# Side chain by side chain: a nanobody against a DUF306 protein

The target is a DUF306 domain-containing protein from Yersiniaceae, and the sequence may cover just one domain of it.

Target sequence: MKKVFILIFGAVITMSSYASNEYYCKTAIKTDRTIKSVAKDRAWLGIIKVTDYGNGFTVHFDGHYNMQDFDSGKISPVGQKGHMNIKTESDSSITEYFKYDSTYRLFNYVNNKKRFDLNLYACESKDGTLIKKL

The site spans strands and loops. The target's strands present the aromatic Trp44, Phe107 and Tyr121, the basic Arg42 and Arg105, and Thr27, Ile29 and Asn119, while its loops contribute Arg33 and Val38.

The binder is a nanobody of 119 residues, numbered sequentially rather than by an antibody scheme.

Starting nanobody: QVQLAETGGGLVQPGGARTLSCAASESISSIYIMGWYRQAPGKPRELVAEIFIDGFTMYGDSLKGRFTISRDNAANTVNLQMNNLAPEDTALYYCNALEIRDKKLNEYWGQGTQVTVSS

This is the structural model for those sequences.
């Protein structure tokens, strides 16, 4: 095995092959934290696409649900198994982004009040393979 | 259909503790969100705590860290430990579960268990 070439090309290939994966999350539950009626605050959004670029991810709505895409930016370790980032979306809006095992989660706040949370489960690659633990 | 049964309510002295338990008629290991809500007389039902299928938890703002939700998959229960109880915690406590079945989000509620903290 040619370690010098393999490690150089392996590192580049590994970073390239690990840098971006597309997942389809079959269970996406949005909870509207501004609605006081418990029966109407939850929605299943159907299948949501996530682009996972290794050190961050983008949740794609493609304009559906009156929502633009949410990009985590660079996520950093938190606790023992999680990665997170807190990102300013606008003057009045911030979002906390979490990746934990095979789950993506965001909490959005507007004017320092909880607006919604989104929880994404059962995320599979295009060929149906679920996200494995890293 | 998931059926939920709450136990553990009753009369409690101020400063006391109590554990509520919610037993489910089906395995909770596949239920995405389970939680506890409460309703005091003349007030809307409010979130107490939620636990997600991946173990993540959330709490209502009024709890100030006194309550803990946990899941026991072996006992098929979701439990609410309540500490340092006060008269304002007097309410009917409901268990709630969210499941996706037949491509629909299904929401289930228990009948509730009363917690009364003497003044």
């Amino acid at each position: 095995m040619k370690k010098v070439f393999i490690l150089i090309f392996g590192a580049v290939i590994t970073m390239s092959s690990y840098a971006s994966n597309e997942y389809y999350c079959k269970t996406a539950i949005k909870t509207d934290r501004t609605i006081k009626s418990v029966a109407k605050d939850r929605a299943w959004l159907g299948i949501i696409k996530v682009t996972d670029y290794g050190n961050g991810f983008t949740v794609h709505f493609d304009g559906h649900y009156n929502m633009q895409d949410f990009d985590s930016g660079k996520i950093s370790p938190v606790g023992q198994k999680g990665h997170m980032n807190i990102k300013t979306e606008s003057d009045s809006s911030i979002t906390e982004y979490f990746k934990y095992d095979s789950t993506y989660r965001l909490f959005n706040y507007v004017n320092n009040k909880k607006r919604f949370d989104l929880n994404l489960y059962a995320c599979e690659s295009k060929d149906g393979t679920l996200i494995k633990k890293l | 259909q998931v059926q939920l049964a709450e136990t553990g309510g009753g009369l409690v002295q101020p400063g006391g503790a109590r554990t509520l338990s919610c037993a489910a008629s089906e395995s909770i290991s596949s239920i995405y969100i389970m939680g506890w809500y409460r309703q005091a007389p003349g007030k809307p039902r409010e979130l107490v705590a939620e636990i997600f299928i991946d173990g993540f938890t959330m709490y209502g703002d009024s709890l100030k860290g006194r309550f803990t939700i946990s899941r026991d998959n072996a006992a098929n229960t979701v439990n609410l430990q309540m500490n340092n109880l006060a008269p304002e915690d007097t309410a009917l406590y409901y268990c709630n579960a969210l499941e996706i079945r037949d491509k629909k989000l299904n929401e289930y509620w228990g009948q509730g268990t009363q917690v009364t903290v003497s003044s």

All structures and outcomes here are computed, not measured. Each mutant is built on, and compared with, the best design so far, called the current lead. Substitutions are always in the nanobody.

## Ile53→Val + Lys103→Tyr

Ile53 in CDR2 rests against the target's Tyr121, and Lys103 in CDR3 against its Trp44. What happens when one shrinks and the other becomes aromatic?

Result: The pair is predicted to impair binding severely, so the starting design stays. No reliable pose emerges, and neither substitution can be singled out as the cause.

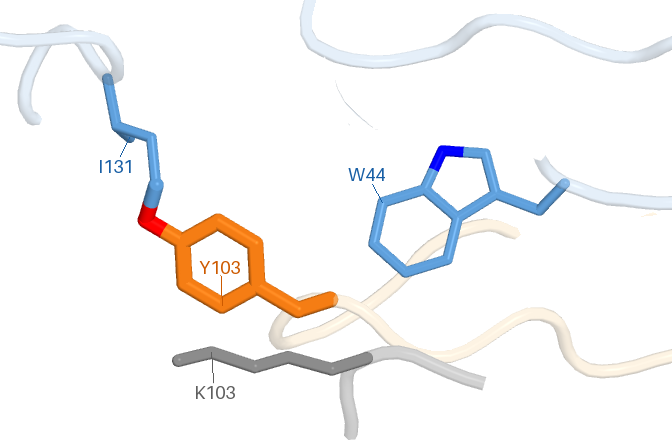
Lys103→Tyr beside the target's Trp44 and Ile131, with the old side chain gray, the new one orange and target residues blue. Each close-up shows one of several predicted models, with close polar atoms joined by dashes; some don't hold up in repeat predictions, and the text doesn't count them.

## Glu107→Asp

Glu107 in CDR3 only grazes the target's Val38, Ala39 and Arg42. Does a shorter acid make a difference?

Result: This mutant is expected to be a stronger binder and becomes the current lead. Asp107 forms a salt bridge with Arg42, probably because the shorter chain positions its charge better.

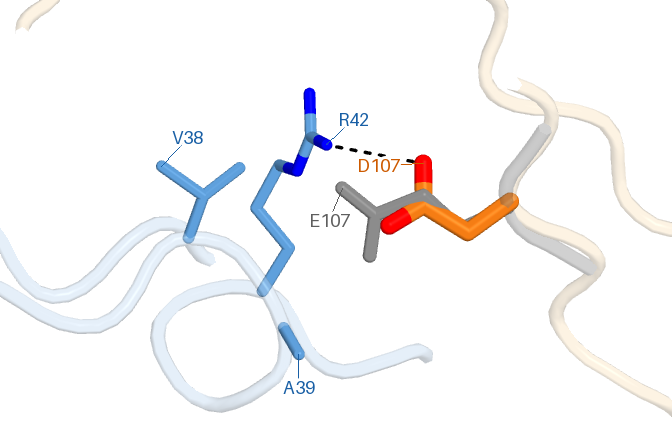
Glu107→Asp with the target's Val38, Ala39 and Arg42.

## Leu98→Tyr

Leu98 in CDR3 contacts the target's Ile29 and Arg42. How does an aromatic ring fare here?

Result: Tyrosine is predicted to improve binding and is carried forward. It keeps the Arg42 contact, while the nanobody's Ile33 gains Arg42 and its Leu105 gains Ile29 but leaves Trp44. The nanobody also loses Asn96's hydrogen bond and Asp107's salt bridge to Arg42. Better packing around the arginine may outweigh those losses.

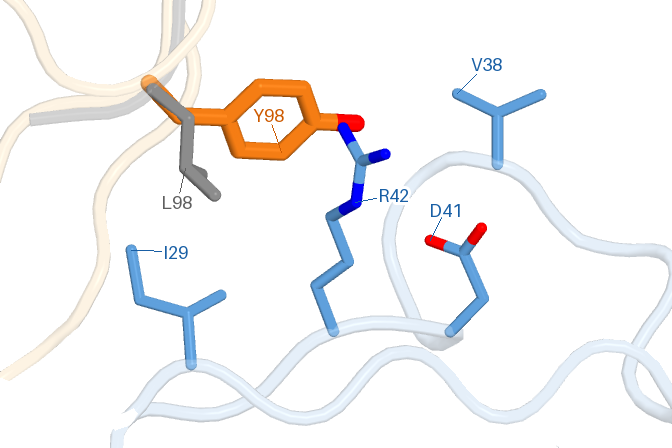
Leu98→Tyr among the target's Ile29, Val38, Asp41 and Arg42.

## Glu99→Thr

Glu99 in CDR3 makes no lasting contact with the target. Does removing its charge matter?

Result: Predicted binding is essentially unchanged, and the current lead stays. Thr99 makes no lasting contact either, which likely explains the indifference.

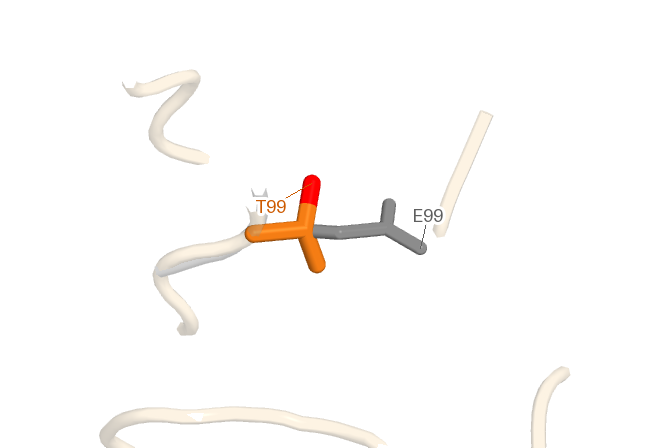
Glu99→Thr, with no target residue near enough to draw.

## Glu50→Gly + Lys103→His

Glu50 in CDR2 forms salt bridges with the target's Arg33 and Arg42, while Lys103 lies against its Trp44. What do glycine and histidine do in their places?

Result: A far weaker binder is expected, and both substitutions are dropped. The complex cannot be modelled with confidence. Losing the acid that pairs with the arginines is a plausible cause, but histidine may contribute.

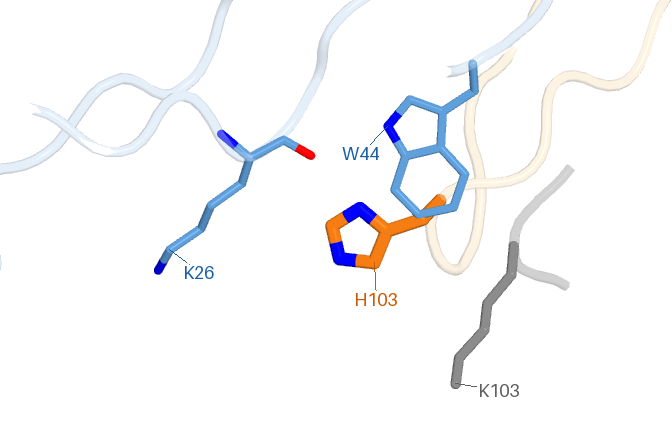
Lys103→His, laid onto the earlier design's pose, near the target's Lys26 and Trp44.

## Phe52→Leu

Phe52 in CDR2 sits against the target's Asn119. How does a hydrophobic side chain without a ring compare?

Result: Leucine is predicted to impair binding and is not kept. It merely brushes Arg105, Asn119 and Tyr121. The nanobody's Asp54 loses its hydrogen bond to Tyr121, and its Met58 leaves Arg33. A flat ring may fill this space better than a branched chain.

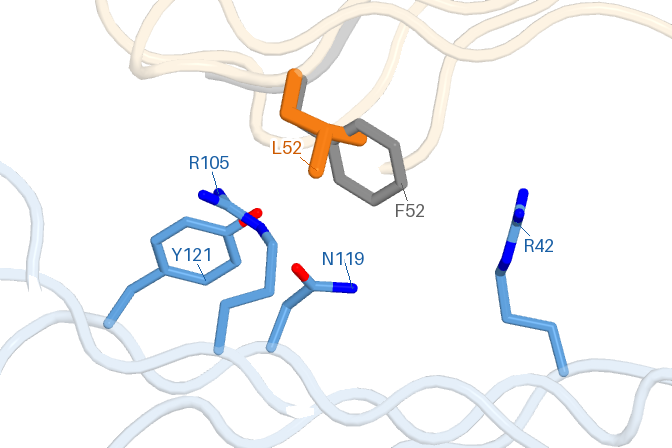
Phe52→Leu with the target's Arg42, Arg105, Asn119 and Tyr121.

## Lys103→Met

Lys103 leans on the target's Trp44. What if the side chain stays long but loses its charge?

Result: Binding is predicted to be about the same, so lysine remains. Met103 also lies against Trp44, suggesting that this contact relies on the flexible chain more than on the charge.

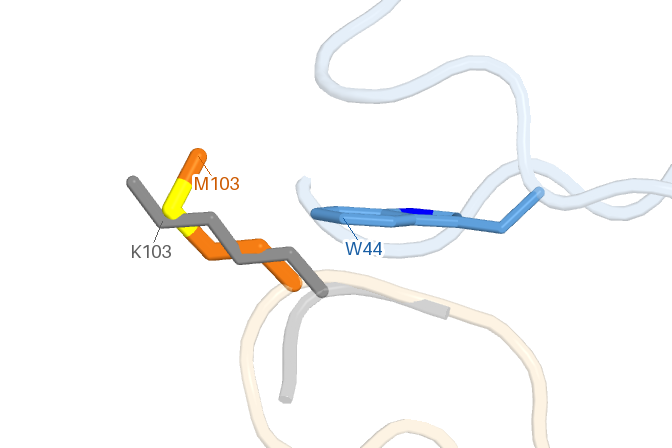
Lys103→Met beside the target's Trp44.

## Phe56→Ile

Phe56 in CDR2 touches both Arg105 and Phe107 of the target. What does isoleucine make of this spot?

Result: The mutant is expected to be a weaker binder and is set aside. Ile56 keeps Arg105 but loses Phe107, and the hydrogen bond from the nanobody's Asp54 to Tyr121 disappears. The broad ring seems to span a gap that isoleucine cannot.

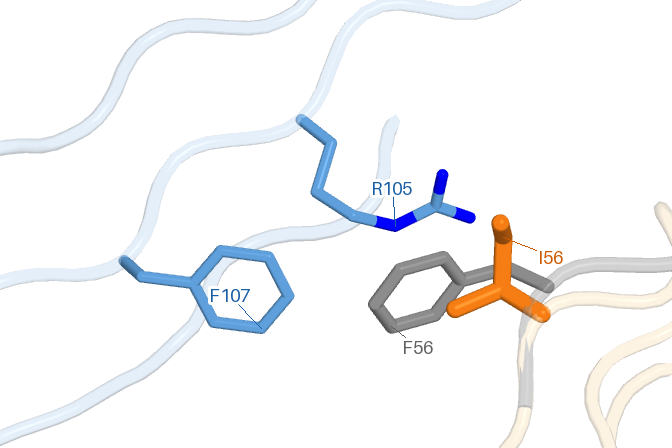
Phe56→Ile with the target's Arg105 and Phe107.

## Ile53→Thr

Ile53 meets the target's Tyr121. Threonine is also branched, but smaller and polar. How does it perform?

Result: The substitution is predicted to impair binding, and isoleucine stays. Thr53 hardly reaches Tyr121, the nanobody's Asp54 loses its hydrogen bond to that tyrosine, and its Met58 leaves Arg33. Threonine probably offers the ring too little nonpolar surface.

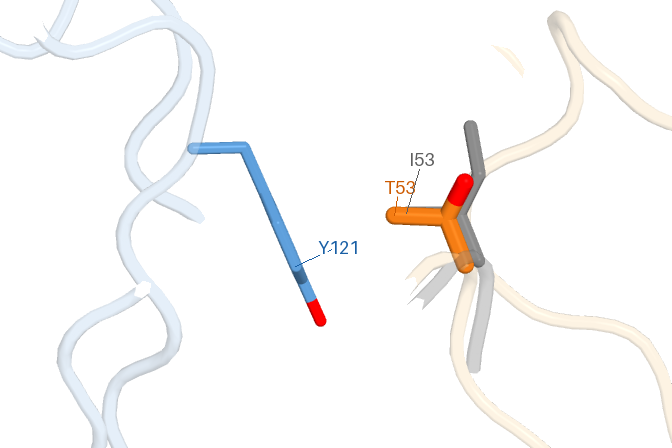
Ile53→Thr next to the target's Tyr121.

## Ile33→Trp

Ile33 in CDR1 contacts the target's Ile29 and Arg42. What follows from a much larger hydrophobic residue?

Result: Tryptophan is predicted to impair binding drastically and is discarded. With no trustworthy pose, the contacts offer no explanation, though the indole may be too bulky for the space.

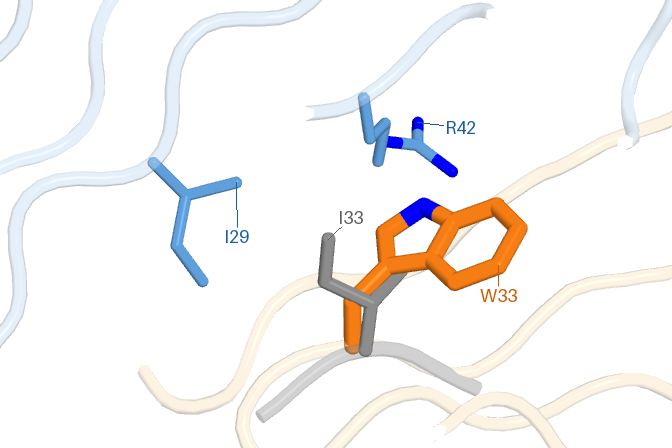
Ile33→Trp with the target's Ile29 and Arg42.

## Ile53→Phe

Ile53 presents an aliphatic surface to the target's Tyr121. How does ring against ring compare?

Result: A weaker binder is expected, so the current lead is unchanged. Phe53 still contacts Tyr121, but the neighboring Asp54 loses its hydrogen bond to that residue. Taken with threonine, this suggests that shape matters here as well as hydrophobicity.

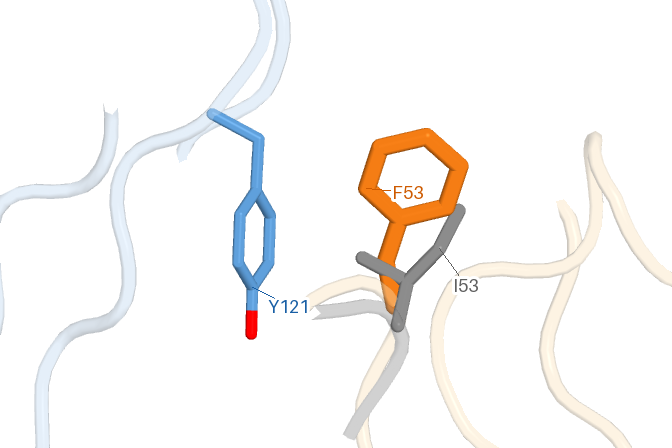
Ile53→Phe next to the target's Tyr121.

## Ile53→Leu + Leu105→Phe

Ile53 touches the target's Tyr121, and Leu105 in CDR3 nestles against its Ile29, Arg42 and Ala43. What comes of reshaping both while keeping them hydrophobic?

Result: Together they are predicted to impair binding, and neither is kept. Leu53 retains Tyr121, but Phe105 finds no stable partner. Elsewhere in the nanobody, Tyr37 gains a hydrogen bond to Arg42 and Tyr98 reaches Ile29, while Asp54 leaves Thr103 and Ile100 leaves Thr27. The lost packing at position 105 is a likely cause, though it is not tested alone.

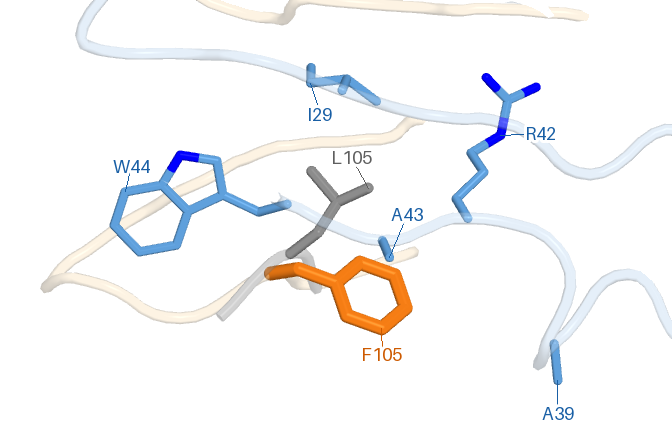
Leu105→Phe with the target's Ile29, Ala39, Arg42, Ala43 and Trp44.

## Phe52→Ala

Phe52 covers the target's Asn119. What happens when it is trimmed to a methyl group?

Result: This mutant is expected to be a much weaker binder and is dropped. Ala52 only skims Arg105 and Tyr121. The nanobody's Tyr37 gains a hydrogen bond to Arg42 and its Arg45 meets Val38, but its Tyr32 leaves Ile29 and its Asp54 loses both the Thr103 contact and the Tyr121 hydrogen bond. Its Glu50 also approaches the target's like-charged Asp117. Removing the ring appears to let the interface shift unfavorably.

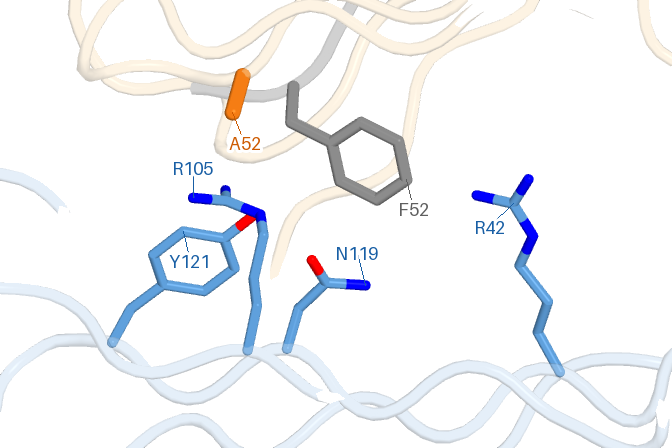
Phe52→Ala with the target's Arg42, Arg105, Asn119 and Tyr121.

## Ile33→Thr + Tyr98→Glu

Ile33 lies against the target's Ile29 and Arg42, and Tyr98 against the same arginine. How does a polar and acidic pair fare?

Result: The combination is predicted to impair binding greatly, and the current lead stays. Glu98 contacts Arg42 and forms a salt bridge with it, but Thr33 scarcely touches the arginine and loses Ile29. The nanobody's Tyr32 comes away from Thr27, and its Asp54 from Thr103. The new charge pair apparently cannot offset the lost packing, although the two substitutions cannot be judged separately.

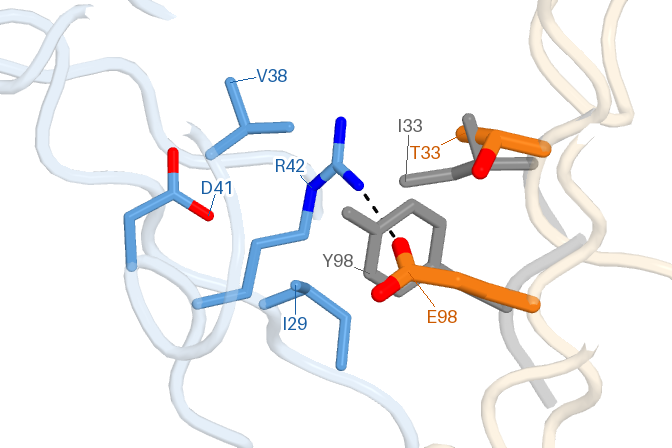
Tyr98→Glu + Ile33→Thr among the target's Ile29, Val38, Asp41 and Arg42.

## Tyr32→Pro + Phe52→His

Tyr32 in CDR1 hydrogen-bonds to the target's Thr27 and contacts Thr27, Ile29 and Tyr121, while Phe52 rests on its Asn119. What do a rigid proline and a polar ring bring?

Result: The mutant is expected to be a stronger binder and becomes the current lead. Pro32 keeps only the packing against Thr27 and Ile29. His52 retains Asn119 and both contacts and hydrogen-bonds to Tyr121. The nanobody's Asp54 switches its hydrogen bond from Tyr121 to Thr103, and its Met58 leaves Arg33. Histidine may help by combining a ring with a polar group, and proline by stiffening the loop, but the credit cannot be divided.

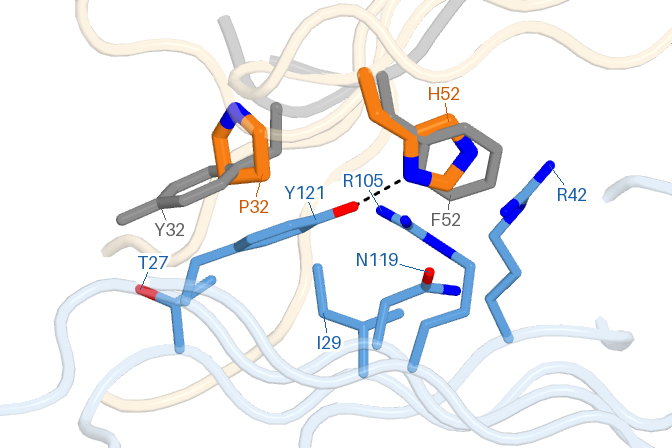
Tyr32→Pro + Phe52→His with the target's Thr27, Ile29, Arg42, Arg105, Asn119 and Tyr121.

## His52→Gln

His52 touches the target's Asn119 and Tyr121 and hydrogen-bonds to the latter. How does a polar side chain with no ring compare?

Result: Glutamine is predicted to impair binding, so histidine remains. Gln52 preserves both interactions with Tyr121 but loses Asn119, and the nanobody's Lys103 leaves Trp44. As with leucine and alanine, the missing ring seems to be the cost.

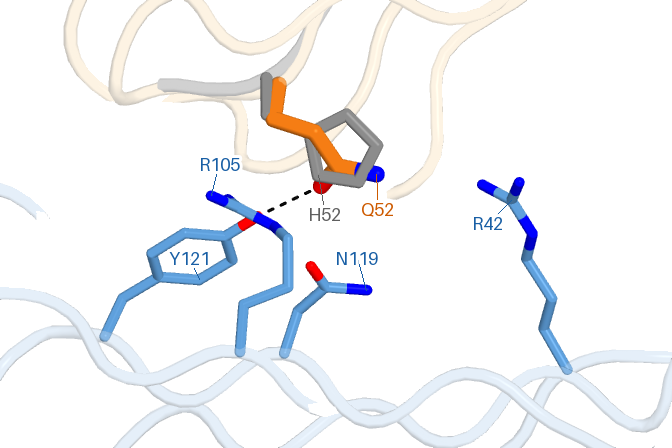
His52→Gln with the target's Arg42, Arg105, Asn119 and Tyr121.

## Asp54→Met + Leu105→Met

Asp54 in CDR2 contacts the target's Tyr100, Thr103 and Tyr121, hydrogen-bonds to Thr103 and forms a salt bridge with Arg105. Leu105 touches the target's Ile29, Arg42 and Ala43. What does methionine do at both positions?

Result: A far weaker binder is expected, and the mutant is not kept. No dependable pose is found. Methionine cannot reproduce the aspartate's polar interactions, which may explain the outcome, but the change at position 105 could also matter.

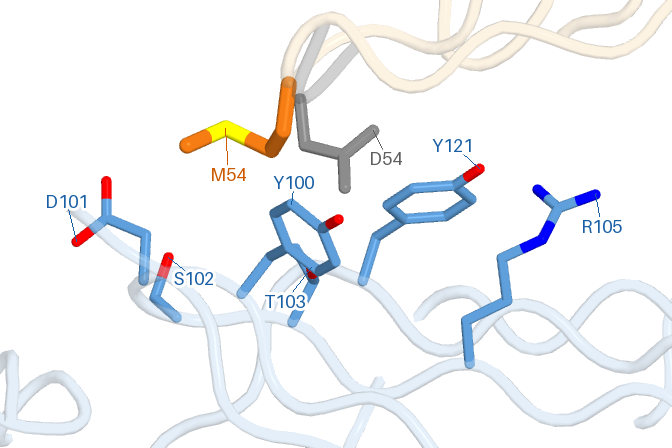
Asp54→Met with the target's Tyr100, Asp101, Ser102, Thr103, Arg105 and Tyr121.

## What this target wants from a binder

The best design carries Tyr32→Pro + Phe52→His + Leu98→Tyr + Glu107→Asp. It is predicted to bind far better than the starting nanobody, with a confidently modelled interface.

Final nanobody: QVQLAETGGGLVQPGGARTLSCAASESISSIPIMGWYRQAPGKPRELVAEIHIDGFTMYGDSLKGRFTISRDNAANTVNLQMNNLAPEDTALYYCNAYEIRDKKLNDYWGQGTQVTVSS

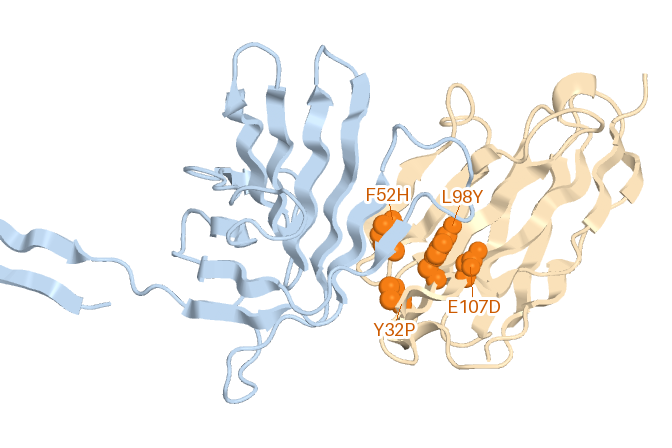
The final complex, with the target pale blue, the nanobody pale orange and side chains that differ from the start as orange spheres.

In CDR2, the predictions favor rings at positions 52 and 56: histidine against the target's Asn119 and Tyr121, and phenylalanine across its Arg105 and Phe107. Isoleucine at 53 suits Tyr121 better than threonine or phenylalanine. Glu50 pairs with the target's Arg33 and Arg42, and Asp54 with its Arg105. Both acids look worth keeping, though neither is changed alone.

Around the target's Ile29 and Arg42, the predictions favor close packing from Ile33, Tyr98 and Leu105, with Pro32 alongside, tested only together with His52. Aspartate is preferred to glutamate at 107, although its salt bridge does not persist. The nanobody's Ile100 and Lys103 cover Trp44, and its framework residues Tyr37 and Trp109 cover Val38. Methionine serves about equally at 103, as does threonine at 99.

The predictions argue against removing the rings at 52 and 56, placing tryptophan at 33, or giving up packing near Arg42 for an extra salt bridge.